Researcher: The target is a mitochondrial import inner membrane translocase subunit from Lichtheimia: MADGEQGLPGGLGGVSTDPTTPKQTVDDYLKQYGGPNSALSKNCDPECSAAADEQKRQECYKTCIKAIAPLMDLPEPQF

The starting binder is a nanobody: DVQLVESGGGLVQPGGSLRLSCAASESIAGVMMLAWYRQGPGEQRELVAVIFSNGNTQYADSVKGRFTISRDNAKNMVYLLMSNLRPEDTAVYYCNRIEHEPWGQGTQVTVSS

Predicted starting complex, target first:
């Protein structure tokens, strides 16, 4: 009964484990469109990786991605 | 919140240059992302350039190589230097924080021979 079916926890209690949520995360977007030398990572990582807490880090990345995505012809994030 | 007021627009011929200014009511040193947007007649407002607090910049492809965004934290100013202007650059230009309201009145740039 520990499998992830129907949204049950699979040992990922500190991360969103709700597979029915339609919104993508910052980390999902960065995995798909970011990279070590991408403009997305080069601009967002220095600004956002030093944030004081996770809430501020998430807001920083959300704002940075929304700014950069239209300039890079990337899909609008669905956060 | 920081209030931002645009100025420096005007009428210029194709190939010309113009520098827009954006005066902030408070220190911009803590503002991580500042931007110029533009809105042409009957068009949606589009992002033109972004400058980060660390000095990094990004531009829309349509203006890359022609426009330069800069910030002067000591003077609380953001600038957009526009070079090699084209008629399609005609728009009202706005300075703002990313996805922040309200918008100012903007400054009109008209490129026409």

Where do they meet?

Modeller: At a mostly helical site. With each chain numbered sequentially, the binder's CDR1 lies against the target's Glu47, Cys60, Thr63 and Cys64. CDR2 reaches from Lys42, Asn43 and Glu47 to Ile68 and Leu71, while CDR3 meets Thr63, Lys66 and Ala67. Every structure and binding verdict here comes from computation rather than experiment. Each round changes the parent sequence, meaning the best binder so far.

Researcher: I need a binder at least as good as the parent. Does lysine in place of Met32, with leucine in place of Phe52, clear that bar?

Modeller: Yes, it is predicted to match it. Lys32 keeps the target's Cys60 but leaves Glu47. Leu52 still rests on Asn43 and Glu47, though it no longer reaches Cys64 or Ile68, so those lost contacts seem dispensable. The parent stays.

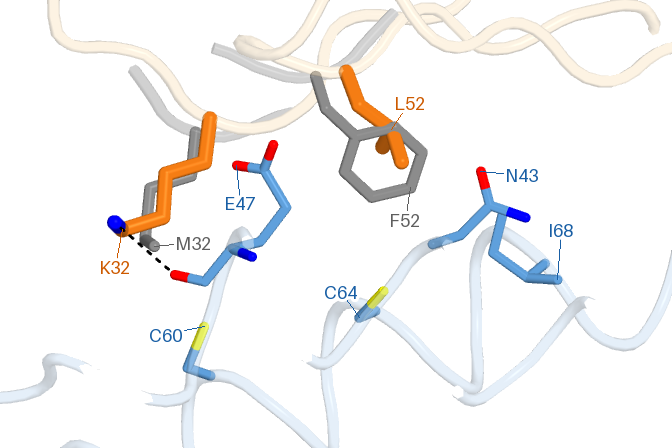
Leucine in place of Phe52 and lysine in place of Met32 near the target's Asn43, Glu47 and Cys60, with old side chains gray, new ones orange and target residues blue. Here and below, any dashes link polar atoms that lie close in one sampled model; the text counts only contacts that most of the models share.

Researcher: Would it bind better or worse with aspartate in place of both Phe52 and Asn56?

Modeller: Worse, the prediction says, and no reliable binding arrangement emerges. Phe52 covers the target's Glu47, and Asn56 hydrogen-bonds to the backbone of Lys42. Added negative charge near Glu47 may be repelled.

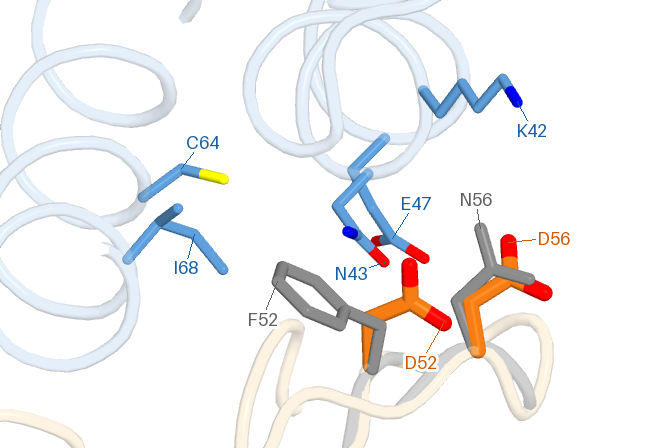
Aspartate in place of Phe52 and Asn56, overlaid on the parent's pose beside the target's Lys42, Asn43 and Glu47.

Researcher: Does lysine in place of Ser53, with valine in place of Tyr59, improve affinity?

Modeller: No, predicted affinity is steady, so the parent stands. Ser53's hydrogen bonds to the target's Glu47 give way to a salt bridge, perhaps an even trade. Position 59 only grazes the target's Leu71 either way.

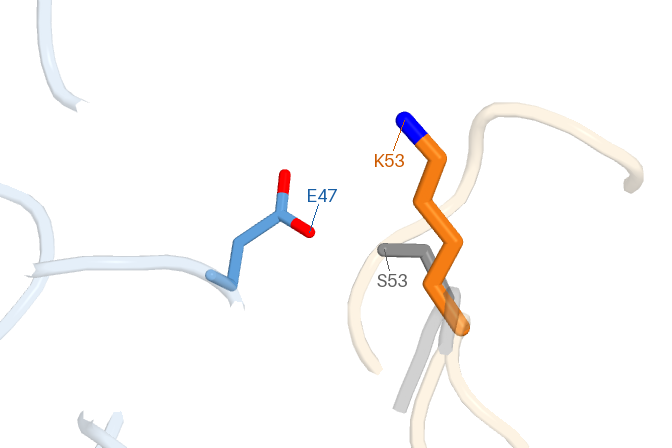
Lysine in place of Ser53 beside the target's Glu47.

Researcher: Is lysine in place of Met32, with phenylalanine in place of Met33, expected to increase affinity?

Modeller: Yes, a large increase is expected, and this becomes the parent sequence. Met33 touches the target's Thr63 and Cys64, whereas Phe33 also spans Glu47 and Cys60. Lys32 trades packing for a hydrogen bond to Glu47's backbone. The binder's Gln58 gains a hydrogen bond to Asn43 and contact with Met72, although Asn56 loses its bond to Lys42. The broad ring plausibly fills the space between helices better, but neither change appears alone.

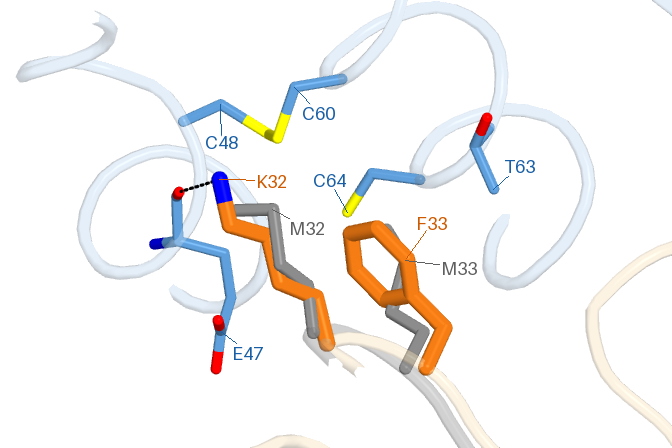
Phenylalanine in place of Met33 and lysine in place of Met32 by the target's Glu47, Cys60, Thr63 and Cys64.

Researcher: Sort histidine in place of Phe52, with leucine in place of Gln58: stronger, weaker or no change?

Modeller: A much weaker binder, as modelled. His52 hydrogen-bonds to the target's Glu47 but gives up the packing on Asn43 and Ile68. Leu58 cannot hydrogen-bond to Asn43 and also loses Met72. The binder's Phe33 slips off Glu47 and Cys60, and a new salt bridge from Lys32 to Glu47 apparently cannot compensate.

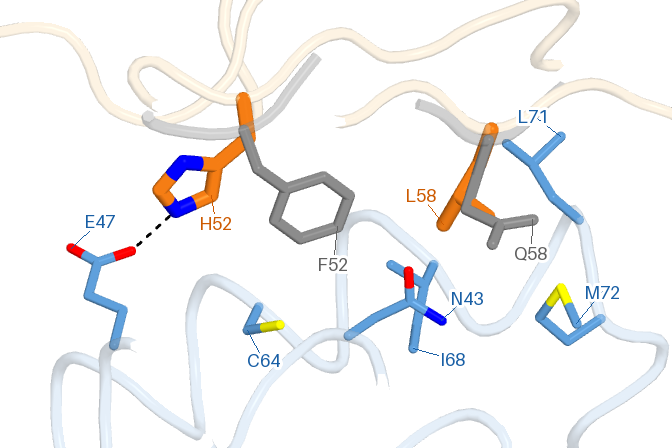
Leucine in place of Gln58 and histidine in place of Phe52 near the target's Asn43, Glu47, Ile68 and Met72.

Researcher: How does phenylalanine in place of Val50, with arginine in place of Asn54, look for binding?

Modeller: Poor; predicted binding deteriorates sharply, with no dependable placement. Val50 sits against the target's Ala67 and Leu71, where a ring may be too bulky. Asn54 bonds to Glu47 through its backbone, which needs no long side chain. Either change could be responsible.

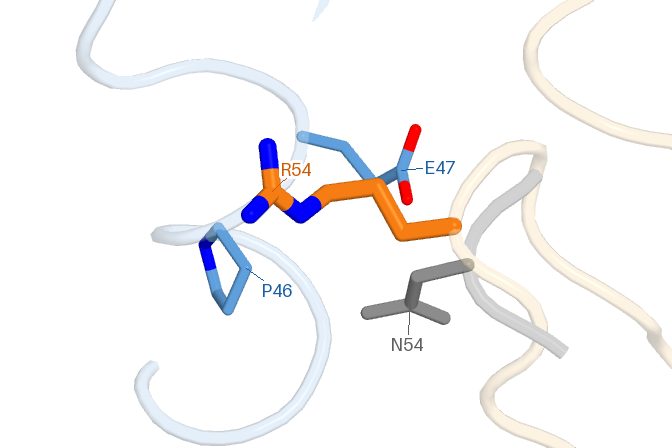
Arginine in place of Asn54 near the target's Pro46 and Glu47.

Researcher: Does tyrosine in place of Gln58, with aspartate in place of Tyr59, at least match the parent?

Modeller: No, it is predicted to fall far short. Tyr58 lies against the target's Ala39, Ile68 and Leu71, leaving Met72 and the hydrogen bond to Asn43. Asp59 remains peripheral. As with leucine at 58, packing seems a poor substitute for that bond.

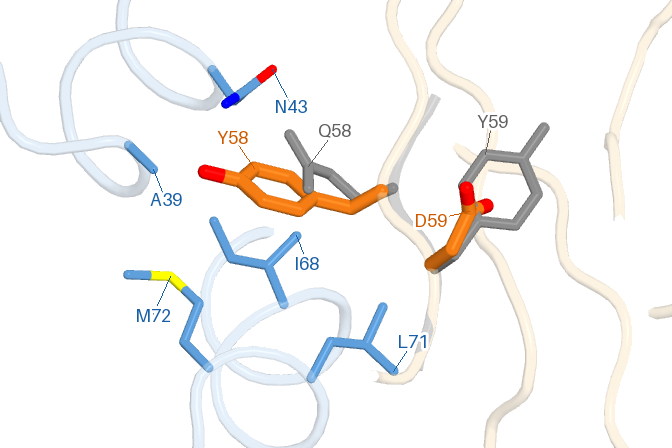
Tyrosine in place of Gln58 and aspartate in place of Tyr59 near the target's Ala39, Asn43, Ile68 and Leu71.

Researcher: Better or worse with tyrosine in place of Phe52 and leucine in place of Gln58?

Modeller: Much worse, according to the model. Tyr52 gains a hydrogen bond to the backbone of the target's Asn43 but leaves Ile68, and the binder's Ser53 loses its backbone bond to Glu47. Leu58 adds contact with Leu71, yet again sacrifices the hydrogen bond to Asn43, a likely part of the cost.

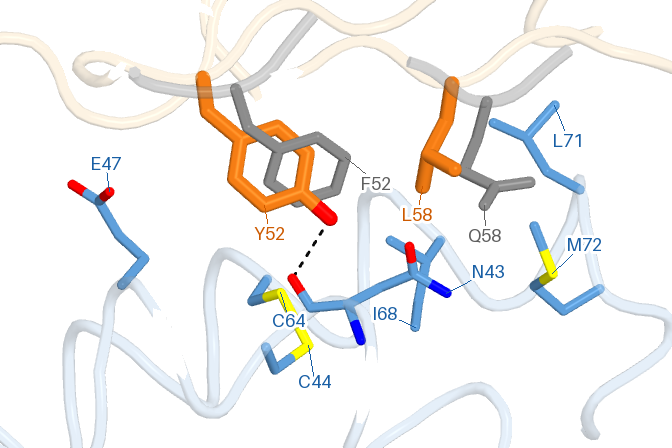
Leucine in place of Gln58 and tyrosine in place of Phe52 near the target's Asn43, Glu47, Ile68 and Leu71.

Researcher: Would leucine in place of Phe33, with serine in place of Ile98, improve affinity?

Modeller: No, computed affinity drops steeply, and the binder finds no convincing position. Ile98 covers the target's Thr63, Lys66 and Ala67, next to the patch under Phe33. Shrinking both probably removes too much nonpolar contact.

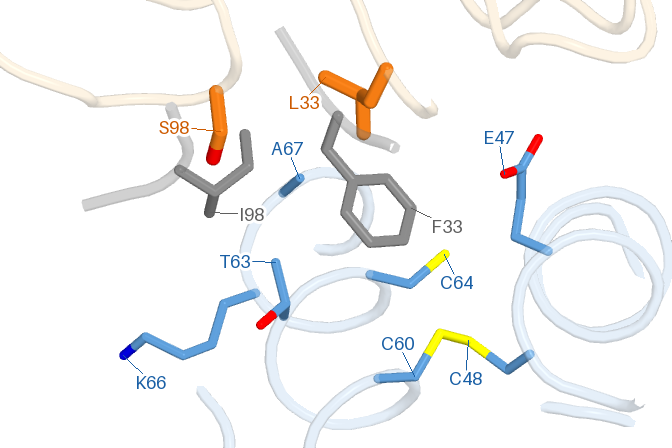
Leucine in place of Phe33 and serine in place of Ile98 by the target's Cys60, Thr63, Cys64 and Ala67.

Researcher: Should we expect an increase from arginine in place of Lys32 and leucine in place of Phe33?

Modeller: No, a large decrease is expected. Arg32 replaces a backbone hydrogen bond with a salt bridge to the target's Glu47 and touches Cys60. Leu33 reaches only Thr63 and Cys64, like the original methionine, and the binder's Gln58 loses Met72. That suggests the ring's reach matters more than an extra charge pair.

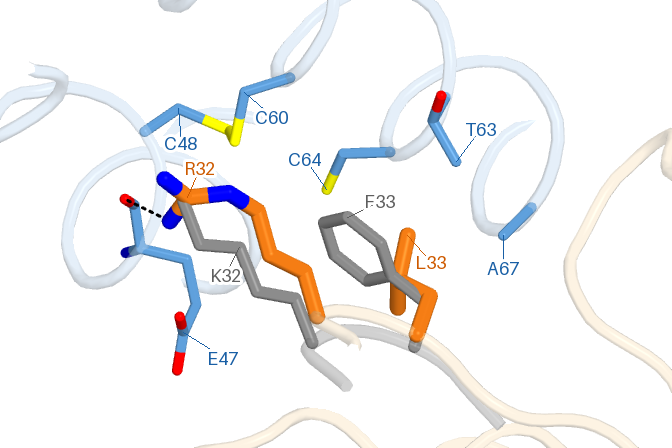
Leucine in place of Phe33 and arginine in place of Lys32 by the target's Glu47, Cys60, Thr63 and Cys64.

Researcher: Stronger, weaker or unchanged with leucine in place of Phe52 and arginine in place of Ile98?

Modeller: Far weaker in the prediction, with no trustworthy arrangement to inspect. Leucine at 52 is tolerated in the first round, so suspicion falls on Arg98, which would put a positive charge where isoleucine lies against the target's Lys66.

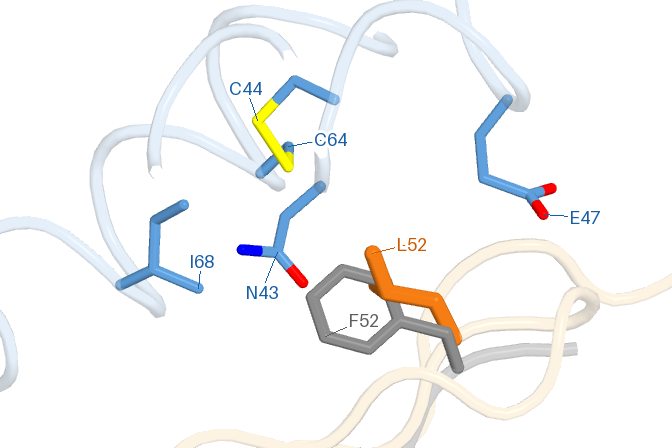
Leucine in place of Phe52 near the target's Asn43, Glu47 and Ile68.

Researcher: How about asparagine in place of Gln58, with valine in place of Tyr59?

Modeller: Unremarkable, with predicted binding about unchanged, so the parent is retained. The shorter Asn58 packs less widely but preserves the hydrogen bond to the target's Asn43 and the contact with Met72, which may be what counts. Val59 hardly meets the target.

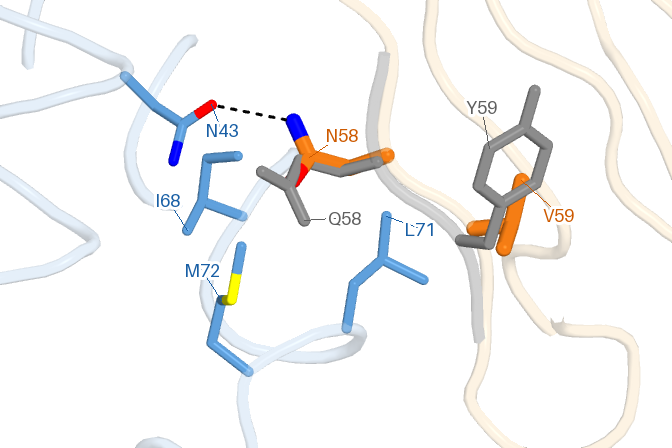
Asparagine in place of Gln58 and valine in place of Tyr59 near the target's Asn43, Leu71 and Met72.

Researcher: Does tyrosine in place of Phe52, with phenylalanine in place of Ser53, hold the parent's level?

Modeller: No, it is modelled as far below, without a credible docking position. Phenylalanine at 53 cannot reproduce serine's side-chain hydrogen bond to the target's Glu47, and adjacent rings may crowd that spot.

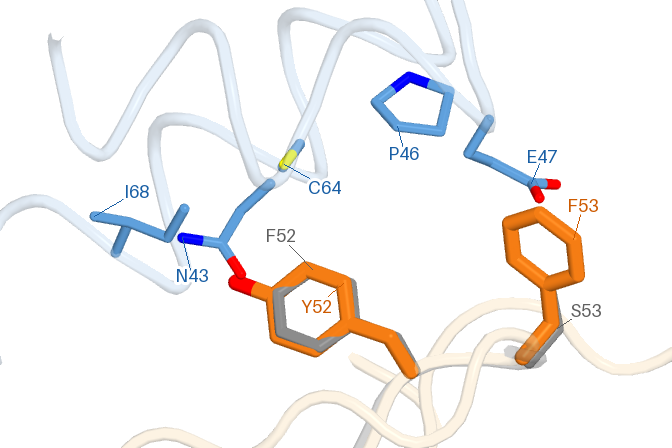
Tyrosine in place of Phe52 and phenylalanine in place of Ser53 near the target's Asn43, Pro46 and Glu47.

Researcher: Would isoleucine in place of Phe52, with tyrosine in place of Glu99, bind better or worse?

Modeller: Worse, by the computed result. Ile52 keeps the target's Asn43 and Glu47 but not Ile68, while Tyr99 only brushes Lys66, losing glutamate's close contact and complementary charge. The binder's Gln58 also loses its bond to Asn43, and Phe33 leaves Glu47, so the cost may be spread around.

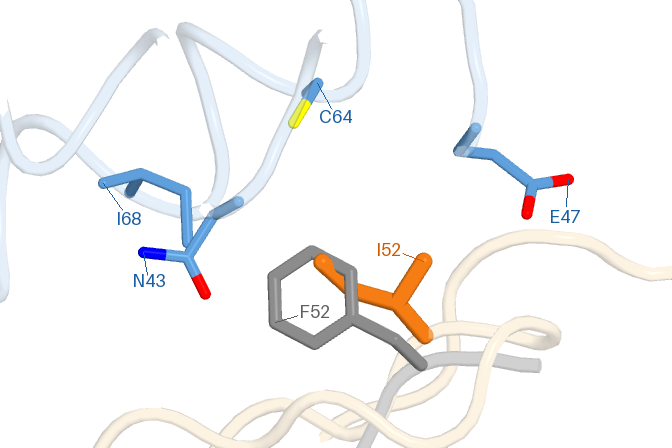
Isoleucine in place of Phe52 near the target's Asn43, Glu47 and Ile68.

Researcher: Does leucine in place of Phe52, with glutamate in place of Gln58, improve affinity?

Modeller: Yes, predicted affinity improves, and both changes enter the parent sequence. Leu52 stays on the target's Asn43 and Glu47, releasing Ile68. Glu58 retains glutamine's hydrogen bond to Asn43 and its packing on Ile68 and Met72. Elsewhere, the binder's Asn56 bonds to Asn43, Leu47 reaches Pro70, and Glu99 forms a salt bridge with Lys66. The gain may come from this wider settling, which neither change can claim alone.

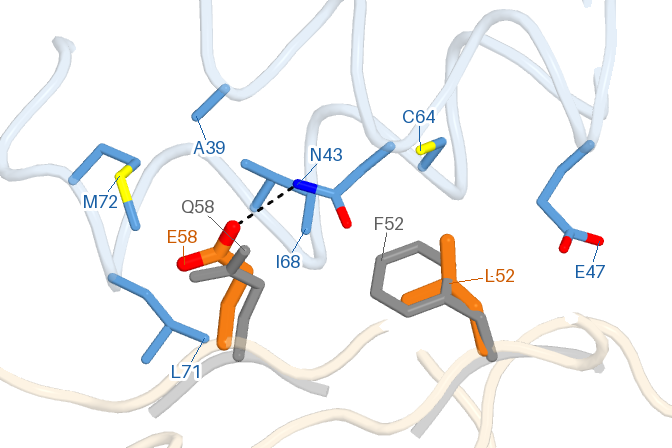
Glutamate in place of Gln58 and leucine in place of Phe52 near the target's Asn43, Glu47, Ile68 and Met72.

Researcher: Is asparagine in place of Leu52, with histidine in place of Tyr59, expected to raise affinity?

Modeller: No, a steep fall is expected. Asn52 touches the target's Glu47 but loses Asn43, while His59 stays marginal. The binder's Phe33 comes off Cys60, and Glu58 off Met72. A nonpolar side chain at 52 may help seat the whole surface.

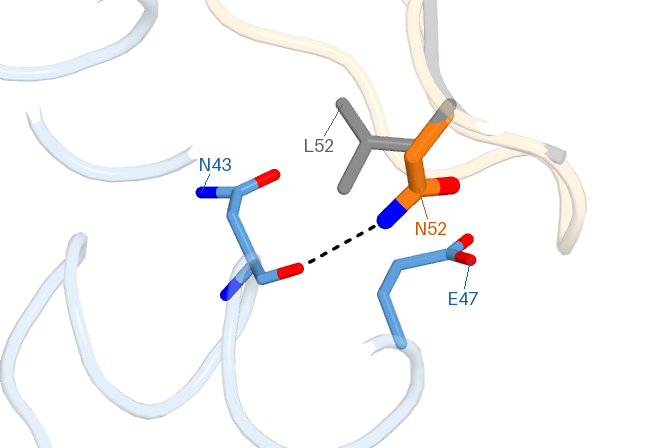
Asparagine in place of Leu52 beside the target's Asn43 and Glu47.

Researcher: Which bin takes serine in place of Tyr59, with histidine in place of Ile98: stronger, weaker or no change?

Modeller: Predicted to be much weaker, with its placement uncertain. Position 59 makes little contact, so the likelier cause is losing isoleucine's nonpolar fit against the target's Thr63, Lys66 and Ala67.

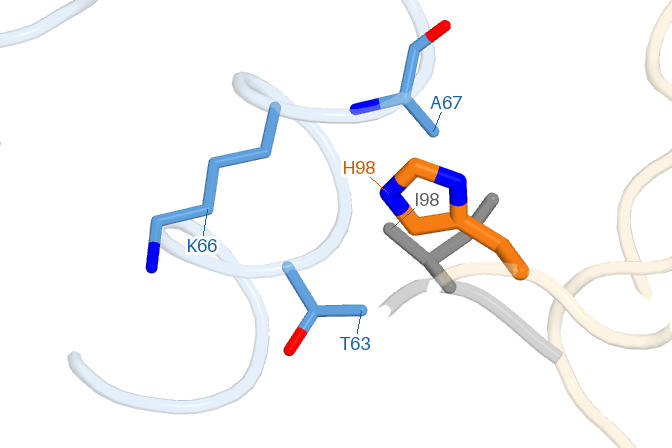
Histidine in place of Ile98 by the target's Thr63, Lys66 and Ala67.

Researcher: Which design is best overall?

Modeller: The one carrying Lys32, Phe33, Leu52 and Glu58: DVQLVESGGGLVQPGGSLRLSCAASESIAGVKFLAWYRQGPGEQRELVAVILSNGNTEYADSVKGRFTISRDNAKNMVYLLMSNLRPEDTAVYYCNRIEHEPWGQGTQVTVSS

It is predicted to bind far better than the start, with moderate confidence in the interface.

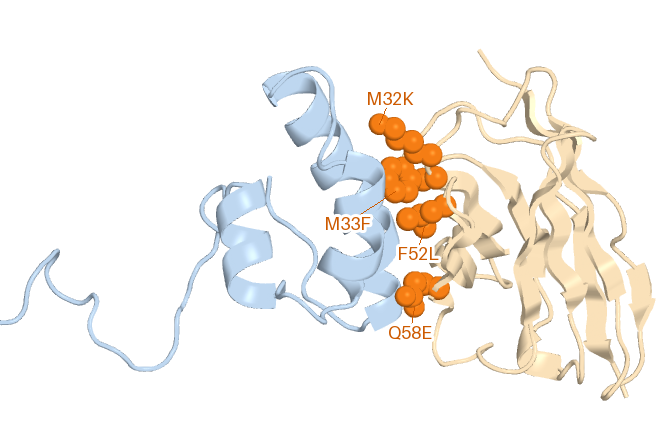
The final complex, with the target pale blue, the binder pale orange and side chains differing from the start as orange spheres.

Researcher: What does this target want from a binder?

Modeller: The predictions favor phenylalanine at binder position 33, spanning the target's Glu47, Cys60, Thr63 and Cys64, with isoleucine at 98 alongside. They favor leucine or phenylalanine at 52, and a side chain at 58 that hydrogen-bonds to Asn43 while reaching Met72, such as glutamate, glutamine or asparagine. Position 53 suits a polar partner for Glu47, and glutamate at 99 complements Lys66. The binder's Leu47 and Val50 cover the target's Leu71, while position 59 tolerates valine.

Since changes come in pairs, individual blame is inferred. Still, the predictions argue against leucine at 33, polar residues at 52 or 98, added rings at 50 or 53, and trading the hydrogen bond at 58 for more packing.